Target, the transcriptional regulator MraZ from an Acidimicrobiia bacterium: MGGIVLTGEHARSLDDKGRLSLPPAFRSVLAEGAYVAIYKQCLGIWTAEEARSALERLEAAVRAGEATGDEFRRFSSSLEPATVDAQGRLNLPASKREVLGLDKNVVLVGVFNRGEVWDADEWESVLSERSSDDIGRWL

Starting design, a 94-residue minibinder: SSRAEIEAYAESLREAAEELREEFEEELDLEQRRHIRILRRIARNFAREIAEEGTLAGARALYERAVAALRETLRLMPDYPKARRLYRRVARRL

Predicted starting complex, target first:
């Protein structure tokens, strides 16, 4: 059902209000609204449908004993709506930017069913820490 | 003086950032190391903003936000006593 496919790396500079200029594919997908949450070491961005799916999967994992109720509460309470303005900019909440140490230079990364916003220097570190093997073996 | 107090706030955060840079132990996994880098960035970002601040009230407000961000980030990472000690020292200056 949640059939969106978000890909690519998109270097961006946040403006003085912490707004992120979205590439066209992201703008199109997020036009009716977005949800943002702290997601490990980055800021995750979902459509409302994908946020619901993520919550449902996490809740199922809690019922199965694979995740904890505290993990669910932390994710659910972090998840908040964000809007895309007329210029295609997504407002990233200041408190979340501060907790992740995000500054002006970020990278928006498409990760299948979500976007991720990373500090640009941190993203370079992430790429170098897990130098890719031949992922073609899975394709 | 106000300038001296503003600089003391900024310096407190700079010192915390420098101590975190020197503290990677071999046992830390990649996720823990990434969280430590986040803590360093928070401290450095706020130190820079505070140093540019023209008023003590503005500097204190920024420092409070830095303390809050550091606290929240520590809640998201495995127990790391050194980071917690640094946080307590930074927070005590409020």
């Amino acid at each position: 059902m949640g059939g969106i496919v978000l890909t690519g790396e998109h270097a961006r500079s946040l403006d003085d209000k912490g707004r992120l200029s979205l590439p066209p594919a992201f703008r199109s997908v997020l036009a009716e609204g977005a949800y943002v949450a702290i997601y490990k070491q980055c800021l995750g961005i979902w459509t409302a449908e994908e946020a619901r799916s993520a919550l449902e999967r996490l809740e199922a994992a809690v019922r199965a004993g694979e995740a904890t109720g505290d993990e669910f509460r932390r994710f659910s309470s972090s998840l908040e709506p964000a809007t895309v303005d007329a210029q295609g900019r997504l407002n990233l909440p200041a408190s979340k930017r501060e907790v992740l140490g995000l500054d002006k230079n970020v990278v928006l990364v498409g990760v299948f069913n979500r976007g991720e916003v990373w500090d640009a220097d941190e993203w370079e570190s992430v790429l170098s820490e897990r130098s890719s093997d031949d992922i073609g073996r899975w394709l | 003086s106000s300038r001296a107090e503003i600089e003391a706030y900024a310096e407190s955060l700079r010192e915390a950032a420098e101590e975190l840079r020197e503290e990677f132990e071999e046992e830390l996994d990649l996720e823990q190391r990434r969280h430590i880098r986040i803590l360093r960035r928070i401290a450095r970002n706020f130190a820079r903003e505070i140093a540019e601040e023209g008023t003590l009230a503005g500097a204190r407000a920024l420092y409070e936000r830095a303390v809050a961000a550091l606290r929240e980030t520590l809640r998201l990472m495995p127990d790391y006593p050194k980071a917690r000690r640094l946080y307590r020292r930074v927070a005590r200056r409020l």

The site on MraZ includes a helical stretch and the loop after it (E98 to D103), another loop (K40 and Q41), and an acidic patch (D119, E122 and E129). The binder faces it with helices 2 and 3. All structures and binding effects here come from models and are not experimental findings. Each round edits the parent sequence, the best design so far, and is compared with it.

Round 1 makes R41->L in helix 2, and predicted affinity falls sharply. The binder's arginine forms salt bridges with target D119 and E122, packs against D119, and hydrogen bonds to the backbone of L100 and G101. Leucine keeps only the packing, probably leaving the acidic patch without a charged partner.

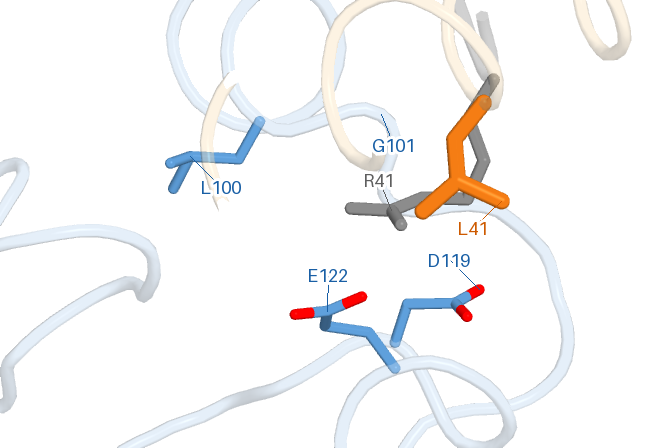
R41->L beside target L100, G101, D119 and E122, with the old side chain gray, the new one orange and target residues blue. Here and below, any dashes link polar atoms that lie close in one sampled model; the discussion ignores those that don't recur across predictions.

Round 2 tries R41->Y/E72->W, which is predicted to bind much worse. Tyrosine lacks the arginine's charge, and tryptophan adds bulk where helix 3 rests on target V99. The model cannot place this variant reliably, so its contacts are unknown.

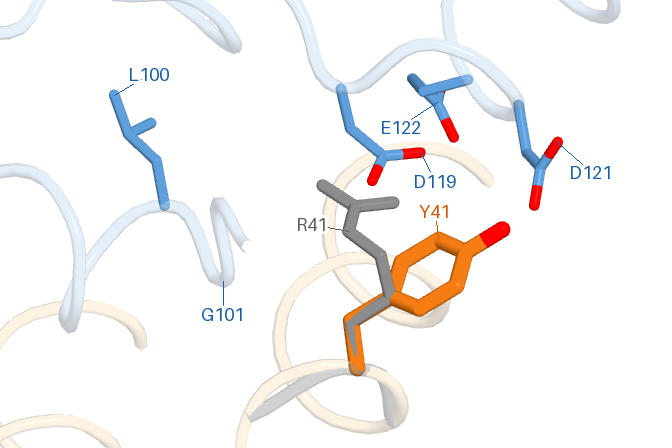
R41->Y near target D119 and E122, overlaid on the parent's pose.

With R41->T/F46->P in round 3, the modelled interaction gets far weaker. Threonine is short and neutral, while proline removes the ring lying against target E98 and may distort helix 2. No dependable pose emerges, and either edit could be responsible.

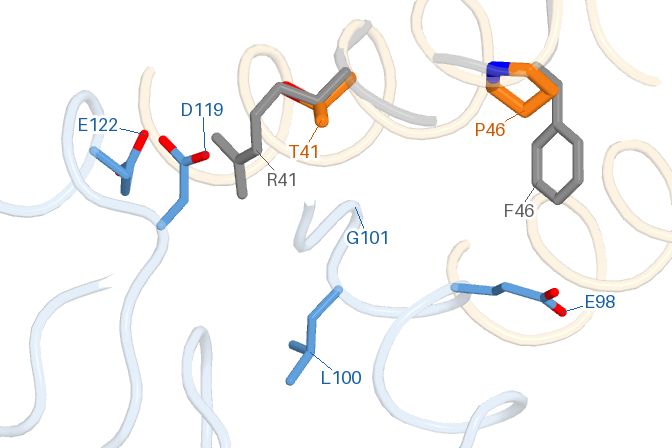
R41->T/F46->P near target E98, D119 and E122, overlaid on the parent's pose.

In round 4, R34->Y is computed to be strongly unfavorable. Like the arginine, this helix 2 tyrosine packs against target Q41 and V126, but the salt bridge to E129 disappears. Binder L30 also loses contact with E129, and binder H35 stops packing against target Q41. The charge pair seems to hold this end of the helix in place.

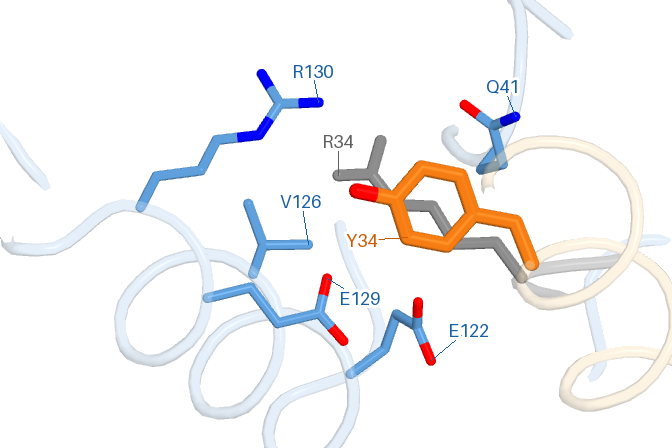
R34->Y beside target Q41, V126 and E129.

Round 5 combines R41->W/F46->H, and the modelled interface deteriorates badly. Tryptophan offers a large surface but no charge for target D119 and E122, and histidine puts a smaller, more polar ring by E98. The binder's placement is too uncertain to show what either does.

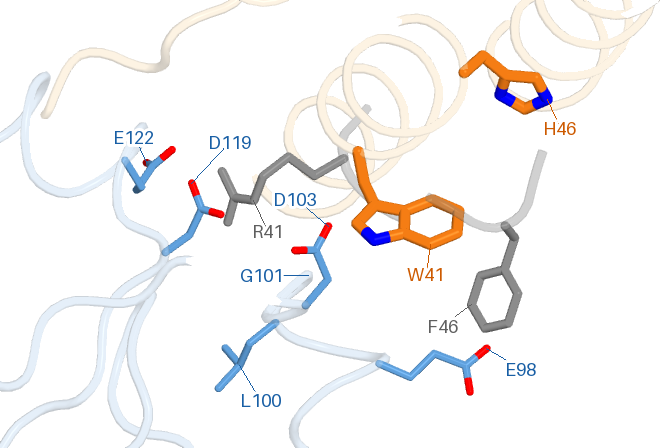
R41->W/F46->H with target E98, D119 and E122.

For I42->L/N45->R in round 6, predicted affinity drops steeply, and the pose is unreliable. In the parent, these helix 2 residues meet target V99 and the G101 to D103 loop. Leucine changes the shape presented to V99, and arginine may be too long to reproduce the asparagine's hydrogen bond to the G101 backbone, despite the acidic D103 nearby.

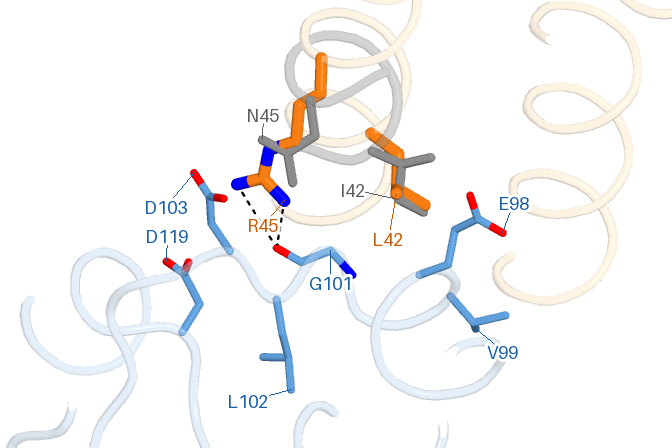
I42->L/N45->R with target V99, G101 and D103.

Round 7 introduces I38->F/A69->N and is predicted to bind far worse. Binder I38 sits against target Q41 and L100, while A69 in helix 3 sits against E98. Both replacements are larger, so crowding is plausible, but there is no trustworthy pose to confirm it.

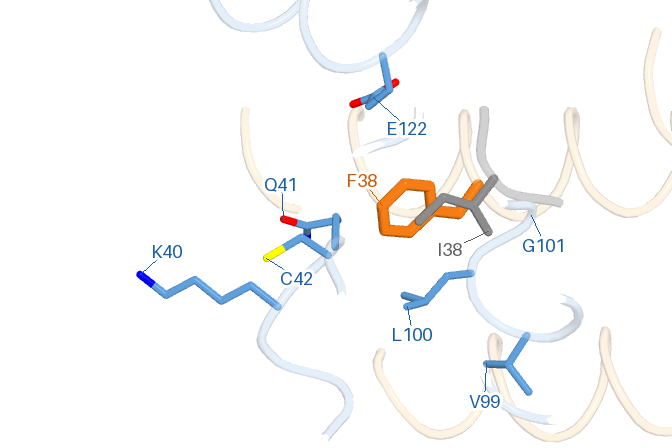
I38->F beside target Q41 and L100.

Round 8 tests H35->F/A69->I, and predicted affinity is about unchanged. Phenylalanine in helix 2 still packs against target Q41 but cannot hydrogen bond to it. Isoleucine reaches target V99 as well as E98, while binder F46 loses its E98 contact. Gains and losses may cancel, and the parent sequence stays.

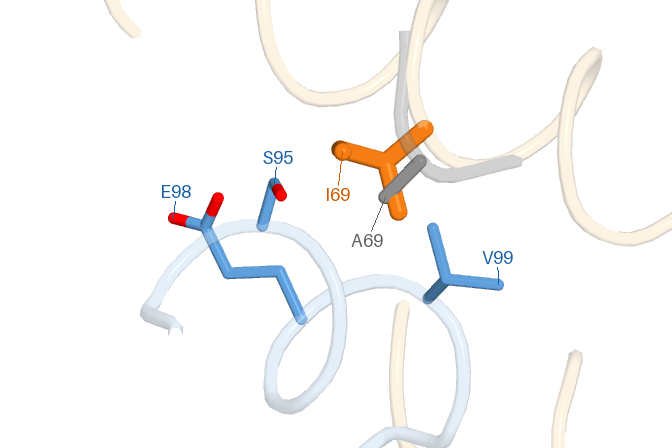
A69->I beside target E98 and V99.

After E31->H/R41->V in round 9, the modelled interaction is much weaker, with no settled pose. Binder E31 in helix 2 only grazes target Q41. Losing the arginine's salt bridges is the likelier cause, given round 1, though the edits are not separated.

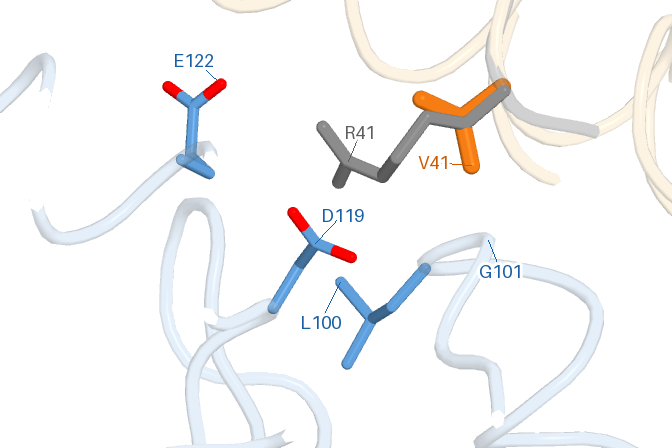
R41->V near target D119 and E122, overlaid on the parent's pose.

The round 10 pair, R48->K/R65->Y, is computed to be highly unfavorable. In the parent, R48 in helix 2 forms a salt bridge with target D103, and R65 in helix 3 with E98. Lysine keeps the charge with less reach, and tyrosine removes it. The variant's position is uncertain, so which matters more remains open.

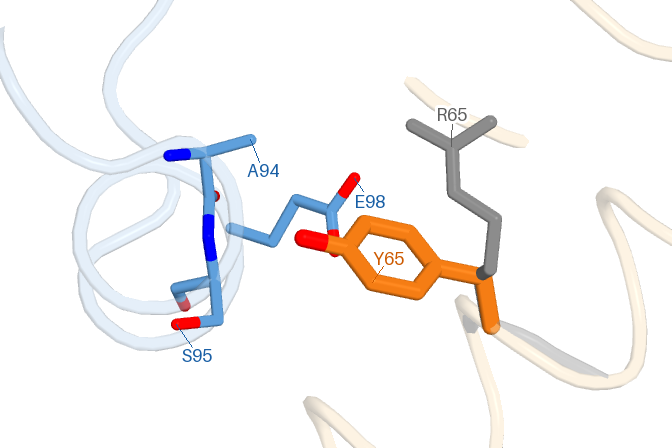
R65->Y near target E98, overlaid on the parent's pose.

Round 11 makes R41->Y alone, and predicted affinity again falls a long way, without a reliable pose. This edit is therefore enough to account for round 2, which says little about E72->W. Aliphatic, polar and aromatic replacements for binder R41 all lack the positive charge that appears to suit target D119 and E122.

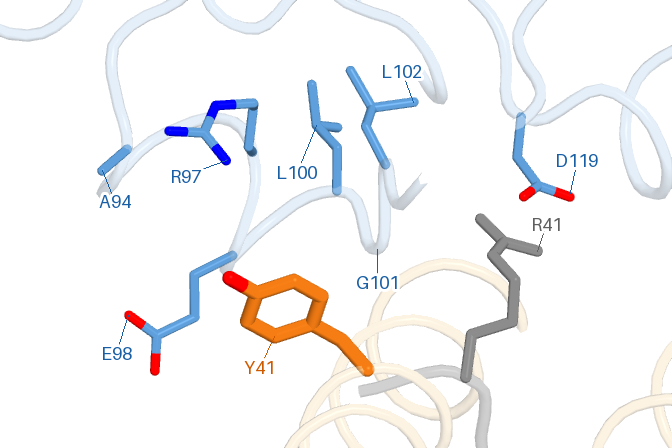
R41->Y with target L100, G101 and D119.

With N45->S in round 12, the modelled interface deteriorates severely. The binder's asparagine hydrogen bonds to the target G101 backbone and lies against D103. Serine is also polar but may be too short to do the same, although the model gives no firm placement to check.

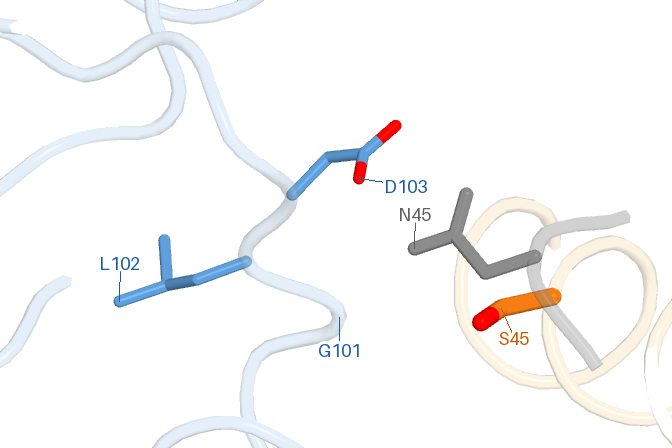
N45->S beside target G101, L102 and D103.

Round 13 brings Q32->M/H35->N, both in helix 2, and is predicted to bind better. Asparagine keeps the hydrogen bond to target Q41 while giving up the histidine's packing. Binder position 32 has no consistent target contact before or after. The contacts do not explain the gain, and neither edit can be credited alone. Both are carried into the new parent sequence.

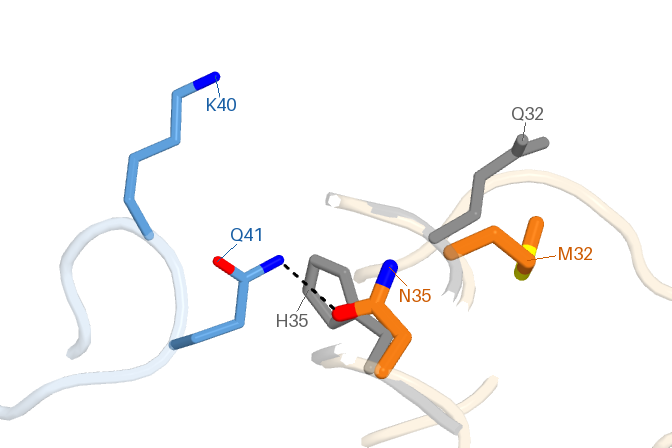
Q32->M/H35->N with target K40 and Q41.

In round 14, E31->K/I42->K makes the modelled interaction far weaker and leaves the pose undetermined. Binder position 31 is peripheral, but I42 packs against target V99. A charged side chain probably suits that nonpolar contact poorly, even with acidic residues nearby.

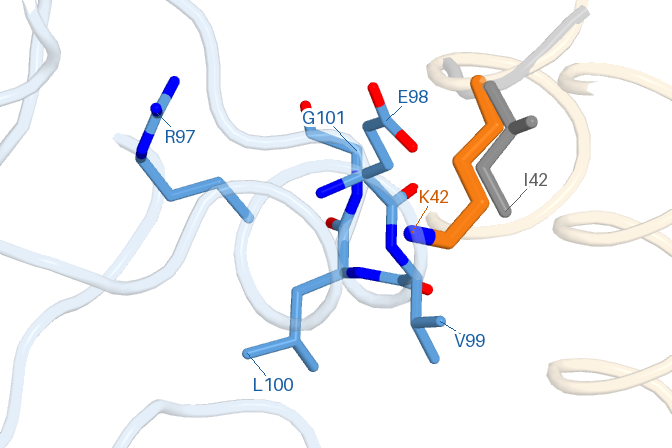
I42->K near target E98, V99 and L100, overlaid on the parent's pose.

Round 15 applies R48->Q/E72->I, and predicted affinity falls heavily. Isoleucine packs against target V99 as the glutamate does, but glutamine loses the D103 salt bridge and makes no lasting contact. Binder N45 also loses its bond to the G101 backbone, which new packing between binder R34 and target E122 does not offset. A loosened grip on the loop is a likely cause.

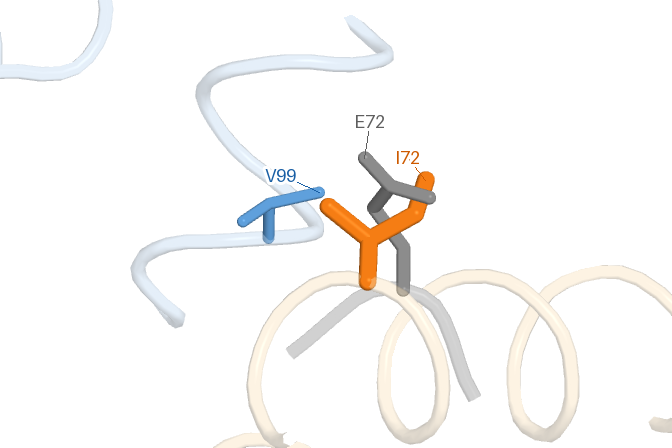
E72->I beside target V99.

With T73->R in round 16, the modelled interface improves. The helix 3 threonine hydrogen bonds to the target V99 backbone. Arginine keeps that bond, packs against V99 and reaches the backbone of target K40, so linking these parts of the site may explain the gain. It comes even though binder N35 loses its hydrogen bond to target Q41 and binder R41 loses its bonds to the L100 and G101 backbone. The edit is kept.

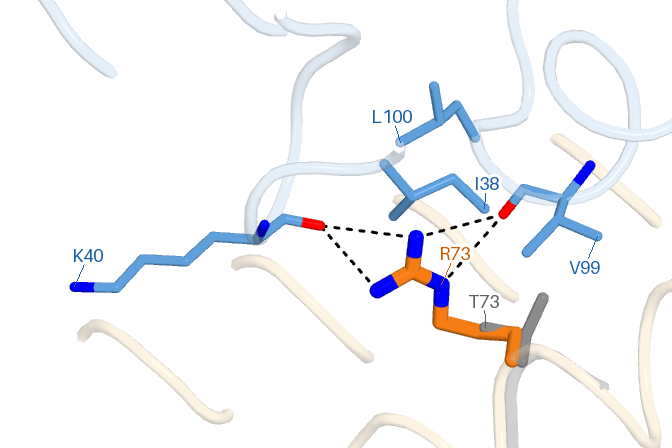
T73->R among target I38, K40, V99 and L100.

The best design overall carries Q32->M/H35->N/T73->R. It has a confidently modelled interface and is predicted to bind much better than the starting design.

Final sequence: SSRAEIEAYAESLREAAEELREEFEEELDLEMRRNIRILRRIARNFAREIAEEGTLAGARALYERAVAALRERLRLMPDYPKARRLYRRVARRL

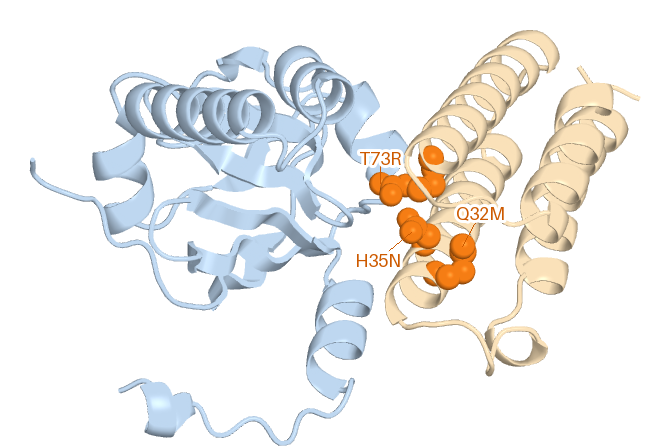
The final complex, with the target pale blue, the binder pale orange and side chains that differ from the start shown as orange spheres.

For this site, the predictions favor arginines facing the target's acidic residues. The clearest cases are binder R41, against D119 and E122, and binder R34, against E129. R41 keeps its salt bridges in the best design while losing its backbone bonds, which suggests that charge is the key feature. Binder R48 and R65 pair with D103 and E98, but are only tested alongside other edits. Binder R37 pairs with E122 and E129 and is untested.

The predictions also favor side chains that reach the target's backbone: asparagine at binder position 45 for G101, and arginine at 73 for K40 and V99. Between the polar contacts, binder I38, I42 and F46 supply packing around target L100, V99 and E98, and paired edits give no reason to change them. There appears to be more freedom at binder positions 32, 35 and 69, where M32 with N35 is preferred and I69 is tolerated alongside F35. The changes to avoid are neutral replacements for the interface arginines, serine at 45 and, less certainly, extra bulk at 38, charge at 42 or proline within helix 2.